# A minibinder against a Rhizobium DUF596 protein

The binder covered a mostly helical surface, edged by loops, on a DUF596 domain-containing protein from an unclassified Rhizobium. All structures and binding calls here came from prediction, and none was measured.

Target sequence, possibly one domain of the protein: MTTNIKNKELIISDSFGMWITGLWGNIFFQNPDFTFGEHKQAFLSIIKELFDDGRVSFVKPGADVYYNEKTNPNPKYTIQQPESHWGVSSDEIVDFLLAEWPEDASHRDDPQLNGYFYKVPAIIWKNNDGEWFGS

Starting 83-residue minibinder: MKWLKKAQKYALKTIREVLEDYPDDFRVKKFYRFLSEYFPKETVEKLLKGEELDSETADEVIQTALYYAPGSKDLYEKMIELQ

The predicted pose of the binder on its target:
């Protein structure tokens, strides 16, 4: 069942370039009457749609893209390079996000969701010029 | 979520520094807009001046940063260490 999402393009533009948590927050801001289940369904639905359309991707788990002055001053890849992207299907992305979802989470501000959102791979966003952005 | 005072202080300082140090970054501009939409002007002014916020308001500002601020993953991980 597809949840009717108010202001979907505004949600996407406001979430562009942010960590995945921004999408979660912006969905509820525009659709405050959503139940937790509707909110979760909308979140996964938008991710799948954006991935299918080539508007988002994810950093491949373990990819050497993260600069750190002390521990990783010369990362092997950038997020512009497809070698750093997670080359799976949109169904595999959704399955992964569902499999990791905390079973006992029951509301939109559940502390278990904070932990969950920060352990999933980084989402990256493509602009109209084909450049990739992450948070 | 309820944070210990030391984690709150760290987080609020980090949030202020992001807003001050990167005012032209498009993500920071969006984050500031969301803060302005979600909180009274007085609360945002206190945050920028480094003035104390009551604990409940601090937790709400921090949650907004966890959703929307650039660098929120690193912020969250450090706050967990302090908690």
């Amino acid at each position: 069942m597809t949840t009717n999402i108010k202001n979907k393009e505004l949600i996407i533009s406001d979430s562009f370039g942010m960590w995945i948590t921004g999408l979660w927050g912006n969905i509820f801001f525009q659709n405050p009457d959503f139940t937790f289940g509707e909110h979760k369904q909308a979140f996964l639905s938008i991710i799948k749609e954006l991935f299918d359309d080539g508007r988002v991707s994810f950093v491949k788990p373990g990819a050497d893209v993260y600069y750190n002055e002390k521990t990783n001053p010369n990362p092997k890849y950038t997020i512009q390079q497809p070698e750093s992207h997670w080359g799976v299907s949109s169904d595999e992305i959704v399955d992964f996000l569902l499999a990791e979802w905390p079973e006992d989470a029951s509301h939109r501000d559940d502390p278990q969701l904070n932990g969950y959102f920060y352990k999933v791979p980084a989402i990256i966003w493509k602009n109209n010029d084909g450049e990739w952005f992450g948070s | 979520m309820k944070w210990l005072k030391k984690a709150q202080k760290y987080a609020l300082k980090t949030i202020r520094e992001v807003l001050e140090d990167y005012p032209d970054d498009f993500r920071v501009k969006k984050f500031y807009r969301f803060l302005s939409e979600y909180f009274p002007k007085e609360t945002v002014e206190k945050l920028l001046k480094g003035e104390e916020l009551d604990s409940e308001t601090a937790d709400e500002v921090i949650q907004t940063a966890l959703y929307y601020a650039p660098g929120s993953k690193d912020l969250y991980e450090k706050m967990i260490e302090l908690q």

Binder helix 2 ran along the target's Asp14, Gly17, Met18 and Phe29. Helix 4 set Tyr67 and Tyr68 against the target stretch from Thr21 to Gly25, and helix 5 gathered around the target's Tyr118. Each round mutated the incumbent, the best binder so far, and was compared with it.

## Round 1

For glutamine 63 to asparagine, tyrosine 68 to asparagine and alanine 69 to threonine, the model expected binding to fall sharply. The shorter Asn63 lost the hydrogen bond to the target's Asn114. Tyr68 had covered the target's Met18, Gly22 and Gly25, whereas Asn68, like Thr69, only grazed the surface. Glycines leave room for a flat ring, so removing one plausibly contributed. The starting design stayed.

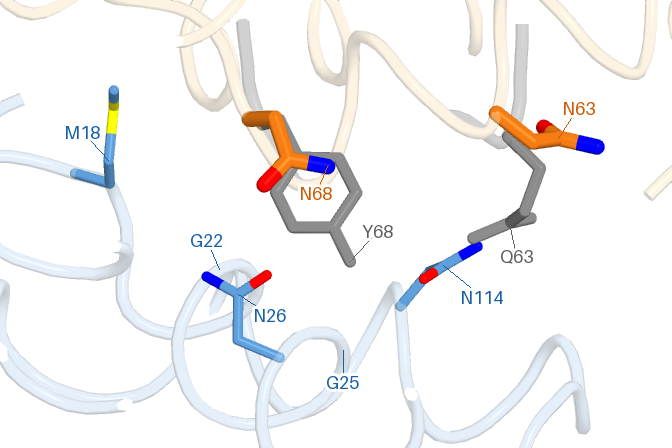
Tyrosine 68 and glutamine 63 to asparagine near the target's Met18, Gly22, Gly25 and Asn114, with old side chains gray, new ones orange and target residues blue. In every panel, a dashed line is a polar contact in that particular model; the text follows the consensus of the predictions, so the two can differ.

## Round 2

With methionine 1 to asparagine, arginine 27 to glutamine and leucine 66 to methionine, predicted affinity dropped steeply. The model could not place this variant reliably, and it was discarded. In the incumbent, Met1 touched the target's Pro111, Arg27 hydrogen-bonded to the backbone of its Gly17 and Gly134, and Leu66 bonded through its own backbone. Glutamine may have been too short to replace arginine's bridge.

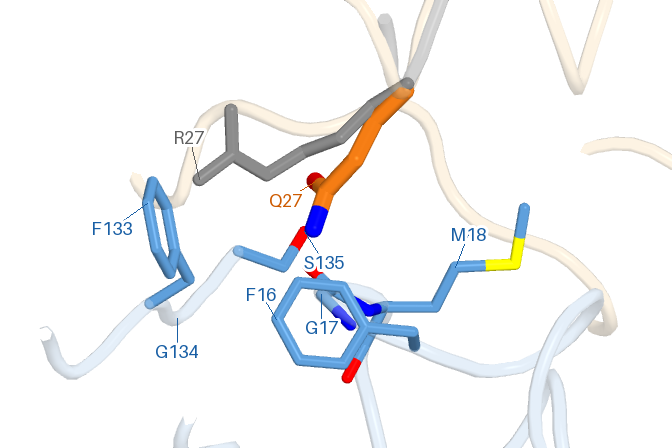
Arginine 27 to glutamine, overlaid on the earlier pose, near the target's Gly17 and Gly134.

## Round 3

Lysine 30 to leucine, arginine 33 to methionine and glutamine 63 to glutamate were assessed together. The verdict was a large predicted loss, with no dependable binding arrangement. Lys30 had hydrogen-bonded to the target backbone at Ser13 and Phe16, and Arg33 had formed a salt bridge with the target's Asp14. Nonpolar replacements could do neither, while Glu63 altered the partner of the target's Asn114. The incumbent stood.

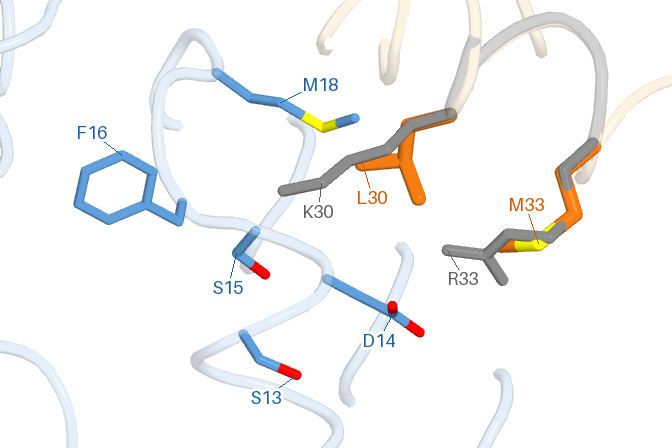
Lysine 30 to leucine and arginine 33 to methionine, overlaid on the earlier pose, near the target's Ser13, Asp14 and Phe16.

## Round 4

Under glutamate 37 to glutamine, modelled affinity hardly moved. Both side chains merely brushed the target's Phe29, suggesting that the charge mattered little here. Glutamate was kept.

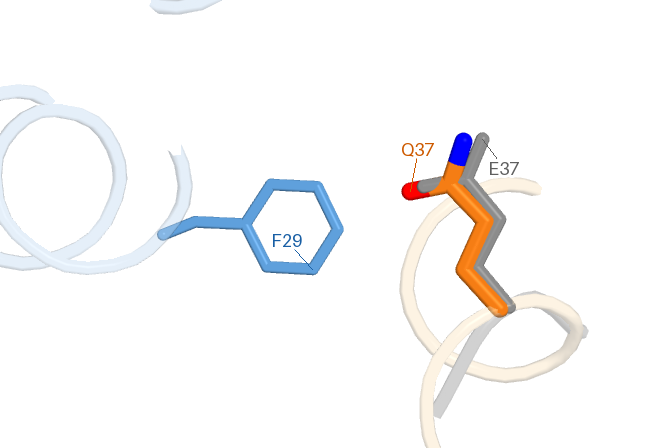
Glutamate 37 to glutamine beside the target's Phe29.

## Round 5

After phenylalanine 26 to methionine, glutamate 37 to phenylalanine and serine 72 to tryptophan, predicted affinity was below the incumbent's. Phe37 met the target's Phe29, and Trp72 spread over its Trp19, Thr21, Phe117 and Tyr118. However, Met26 gave up the ring's contacts with the target's Phe16, Gly17 and Phe133, and binder Arg27 lost its hydrogen bonds to the target backbone. The added packing apparently did not compensate, and nothing was carried forward.

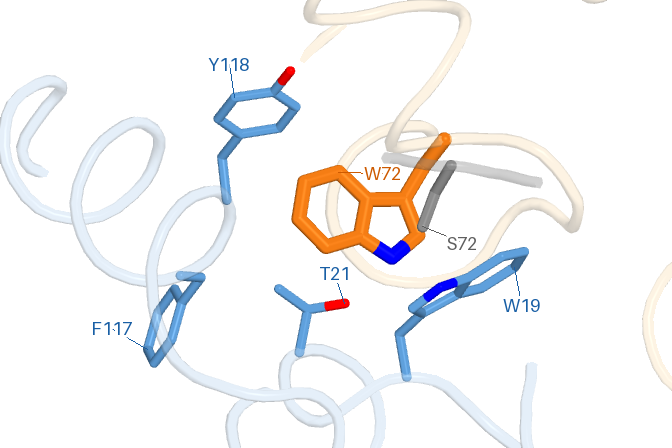
Serine 72 to tryptophan among the target's Trp19, Thr21, Phe117 and Tyr118.

## Round 6

For glutamate 37 to glycine, the model expected binding to fall. Only a glancing contact with the target's Phe29 disappeared, which hardly explained the result. Glycine's flexibility may have destabilized helix 2. The mutation was dropped.

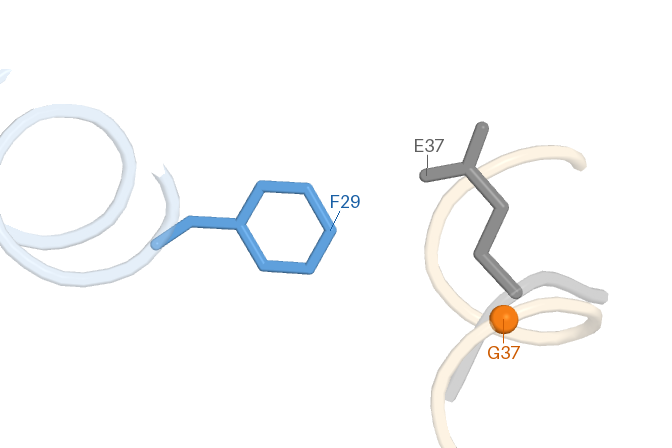
Glutamate 37 to glycine near the target's Phe29.

## Round 7

With glutamate 77 to phenylalanine, predicted affinity went up. The glutamate had made no lasting contact, but the new ring lay against the target's Tyr118, and binder Tyr67 gained contact with the target's Gly25. Covering more of the aromatic Tyr118 with a nonpolar side chain was the likely benefit. This variant became the incumbent.

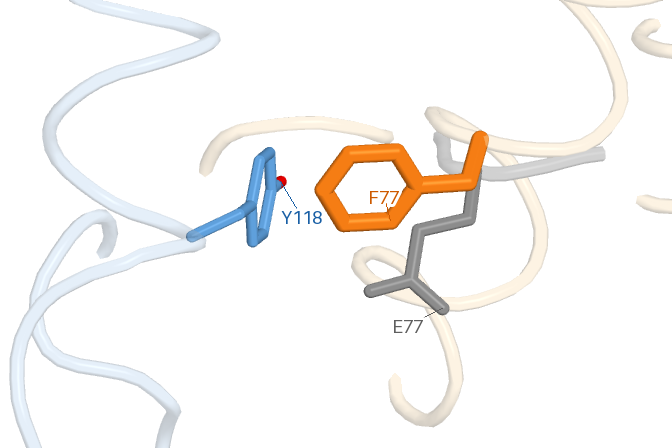
Glutamate 77 to phenylalanine beside the target's Tyr118.

## Round 8

Leucine 66 to glycine, tyrosine 67 to lysine and tyrosine 68 to phenylalanine were assessed next. The verdict was a heavy predicted loss. Gly66 lost the backbone hydrogen bond to the target's Tyr118. Lys67 formed a salt bridge with the target's Asp109 but gave up Trp24, Gly25 and Arg108. Lacking a hydroxyl, Phe68 no longer hydrogen-bonded to the target backbone at Gly25 and Asn26. The salt bridge seemed a poor exchange, and the incumbent remained.

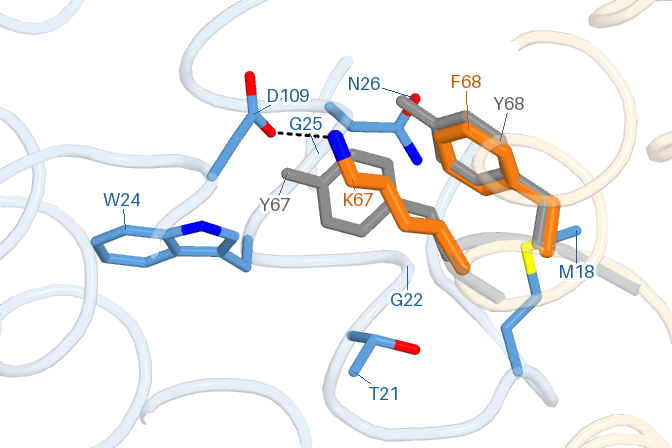
Tyrosine 67 to lysine and tyrosine 68 to phenylalanine near the target's Trp24, Gly25, Asn26 and Asp109.

## Round 9

Under leucine 12 to phenylalanine, phenylalanine 34 to lysine and glutamate 37 to glutamine, modelled affinity moved upward. Phe34 had rested against the target's Asp14 and Met18, whereas Lys34 made a salt bridge with Asp14 and a hydrogen bond to Asn26. Gln37 settled against the target's Phe29, and position 12 stayed off the interface. An amine suited those polar neighbors, making lysine a plausible source of the gain, though it was not tested alone. All three mutations entered the incumbent.

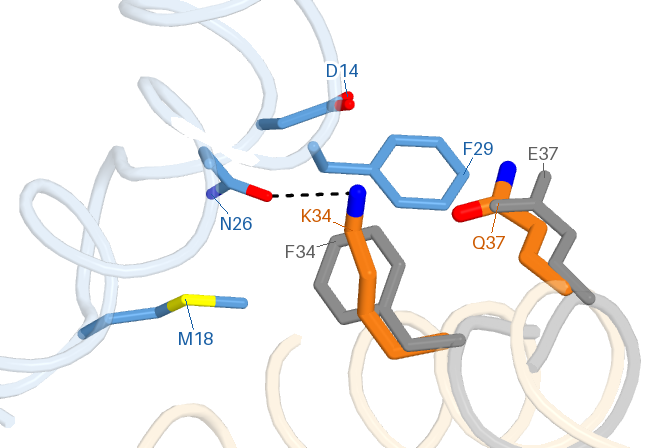
Phenylalanine 34 to lysine and glutamate 37 to glutamine near the target's Asp14, Met18, Asn26 and Phe29.

## Round 10

After lysine 34 to glutamate, glutamine 63 to alanine and tyrosine 67 to phenylalanine, predicted affinity was far below the incumbent's. No trustworthy complex emerged, and the variant was set aside. Glu34 would put a negative charge beside the target's Asp14. Ala63 could not hydrogen-bond to the target's Asn114, and Phe67 lacked the hydroxyl that had reached its Arg108 and Asp109. Any of these could have contributed.

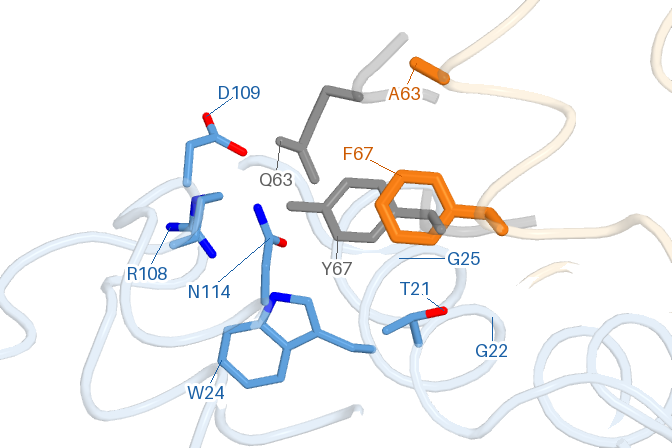
Tyrosine 67 to phenylalanine and glutamine 63 to alanine near the target's Arg108, Asp109 and Asn114.

## Round 11

For glutamine 37 to phenylalanine, the model expected weaker binding. The ring touched the target's Phe29, as glutamine had. Binder Lys34, however, now contacted Phe29 and lost its salt bridge with the target's Asp14, while binder Phe26 left the target's Phe133. The bulkier residue may have disturbed how helix 2 sat. Glutamine stayed.

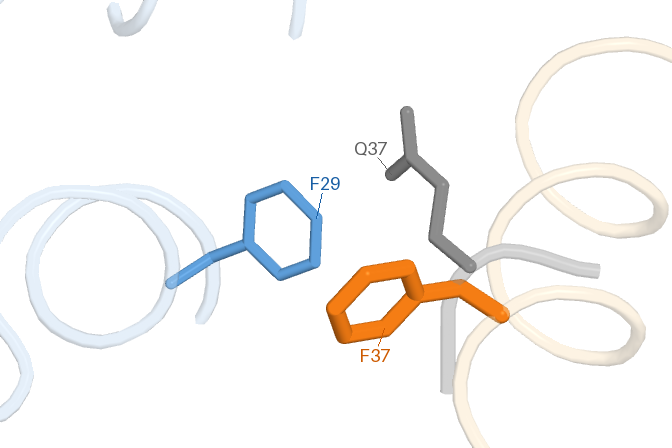
Glutamine 37 to phenylalanine against the target's Phe29.

## Round 12

With serine 72 to tyrosine, predicted affinity stayed about level. Serine had touched and hydrogen-bonded to the target's Tyr118, which the tyrosine only skimmed. That bond therefore looked dispensable, although serine was retained.

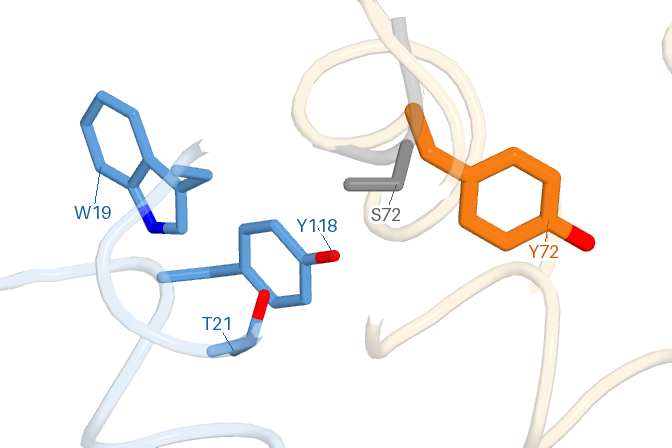
Serine 72 to tyrosine near the target's Trp19, Thr21 and Tyr118.

## Round 13

Arginine 27 to glutamate, tyrosine 68 to asparagine and phenylalanine 77 to leucine were assessed as a set. The verdict was a large predicted loss, with the binder's placement uncertain. Glutamate could not donate arginine's hydrogen bonds to the target backbone, and the other mutations removed rings from the target's Gly22 and Gly25 patch and from its Tyr118. Their effects could not be separated, and none was adopted.

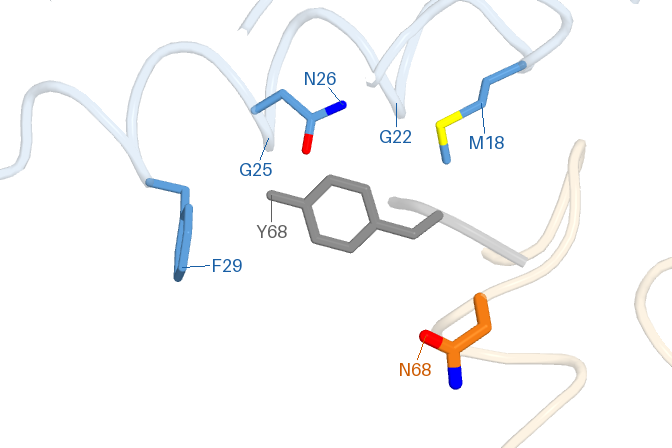
Tyrosine 68 to asparagine near the target's Met18, Gly22, Gly25 and Asn26.

## Round 14

Under lysine 30 to alanine, tyrosine 67 to glutamine and phenylalanine 77 to tyrosine, modelled affinity moved downward. Ala30 lost the hydrogen bonds to the target backbone at Ser13 and Phe16. Gln67 kept its backbone bonds to the target's Thr21 and Gly22 but none of the tyrosine's side-chain contacts. Tyr77 stayed against the target's Tyr118 and added a hydrogen bond to its backbone, so the other two mutations seemed likelier causes. The incumbent held.

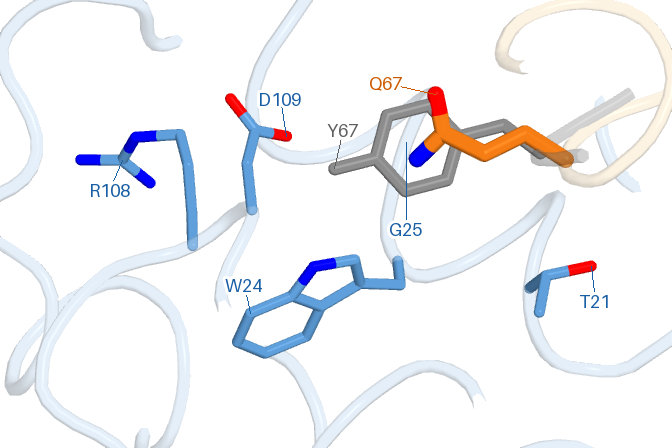
Tyrosine 67 to glutamine near the target's Thr21, Trp24, Arg108 and Asp109.

## Round 15

After glutamate 60 to lysine, predicted affinity remained near the incumbent's. Neither side chain on helix 4 engaged the target consistently, which probably explained why reversing the charge did so little. It was not carried forward.

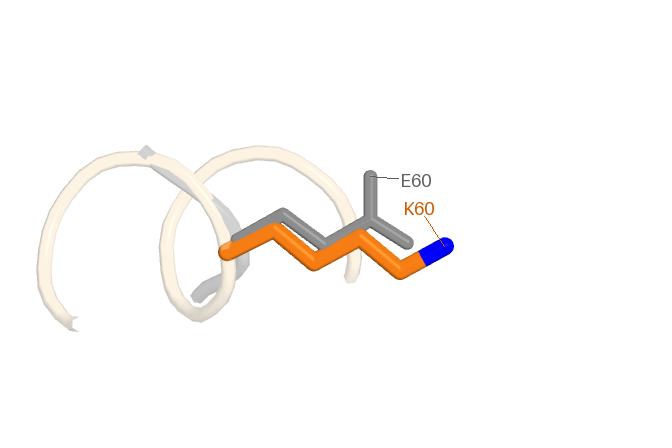
Glutamate 60 to lysine, with no target residue close enough to draw.

## Round 16

For phenylalanine 26 to aspartate, tyrosine 68 to asparagine and tyrosine 76 to valine, the model expected much weaker binding and could not settle on a complex. Rings disappeared from helices 2, 4 and 5 together. Aspartate seemed ill suited to the target's Phe16 and Phe133, and valine probably could not span its Asn114, Gly115 and Tyr118 as Tyr76 had. The variant was dropped.

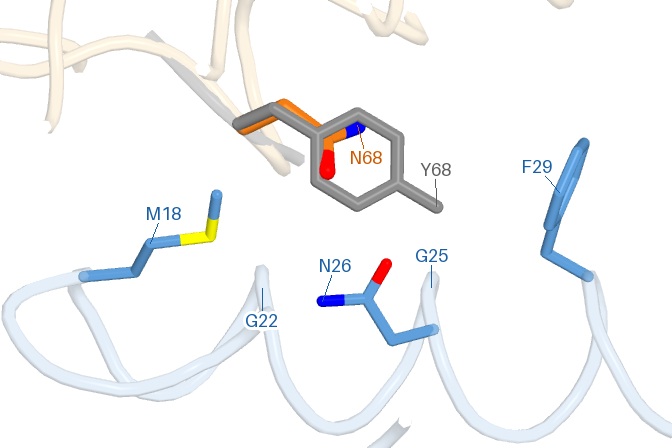
Tyrosine 68 to asparagine, overlaid on the earlier pose, near the target's Met18, Gly22, Gly25 and Asn26.

## Round 17

With lysine 73 to arginine, predicted affinity was essentially unchanged. Both lay along the target's Trp19 and Tyr118 and hydrogen-bonded to the latter's backbone, so either long, basic side chain appeared to serve. Lysine stayed.

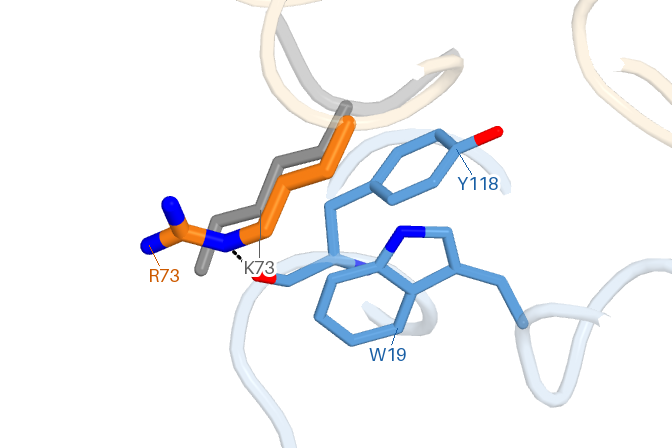
Lysine 73 to arginine beside the target's Trp19 and Tyr118.

## Round 18

Arginine 27 to phenylalanine, serine 72 to asparagine and tyrosine 76 to phenylalanine were assessed together. The verdict was a steep predicted loss. Phe27 touched the target's Gly17 and Gly134 without hydrogen-bonding to them, and binder Phe26 lost its contacts. Asn72 disengaged, while Phe76 traded the target's Asn114 and Gly115 for Trp19. Since round 12 had tolerated losing serine's hydrogen bond, the disruption around position 27 was a stronger suspect. The incumbent was kept.

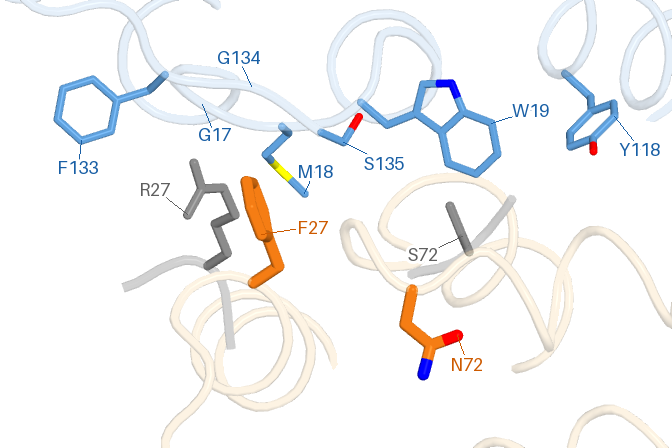
Arginine 27 to phenylalanine and serine 72 to asparagine near the target's Gly17, Gly134 and Tyr118.

## The resulting design

The best design came from round 9 and carried leucine 12 to phenylalanine, phenylalanine 34 to lysine, glutamate 37 to glutamine and glutamate 77 to phenylalanine. Its predicted binding was far better than the start's, with a confidently modelled interface.

Final sequence: MKWLKKAQKYAFKTIREVLEDYPDDFRVKKFYRKLSQYFPKETVEKLLKGEELDSETADEVIQTALYYAPGSKDLYFKMIELQ

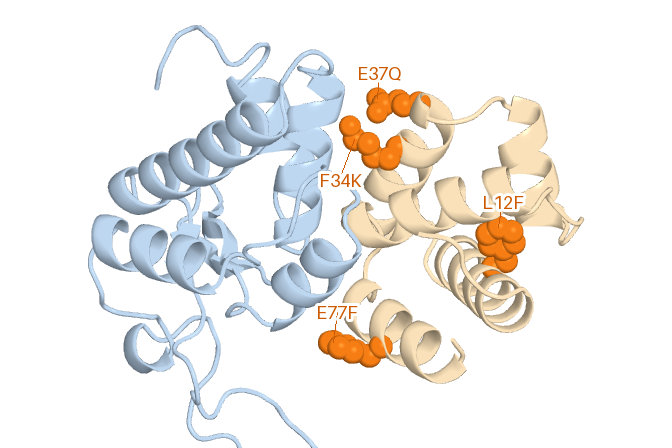
The final complex, with the target pale blue, the binder pale orange and side chains that differ from the start as orange spheres.

## What this target wants

On binder helix 2, the predictions favored basic side chains: Lys30, Arg33 and Lys34 around the target's Asp14, and Arg27 bonding to its backbone at Gly17 and Gly134. Beside them, Phe26 supplied a ring for the target's Phe16 and Phe133. On helix 4, they favored Gln63 for the target's Asn114 and tyrosines at 67 and 68, with rings over the glycine-rich surface and hydroxyls reaching polar partners. Most of these preferences were inferred from combined mutations.

On helix 5, the predictions favored surrounding the target's Tyr118 with Tyr76, lysine or arginine at 73, and Phe77, the only mutation shown to help by itself. Positions 60 and 72 tolerated some change. The predictions argued against glycine or phenylalanine at 37 and, less directly, against acids at 26, 27 or 34, shrinking the interface aromatics, and giving up hydrogen bonds to the target backbone for extra bulk.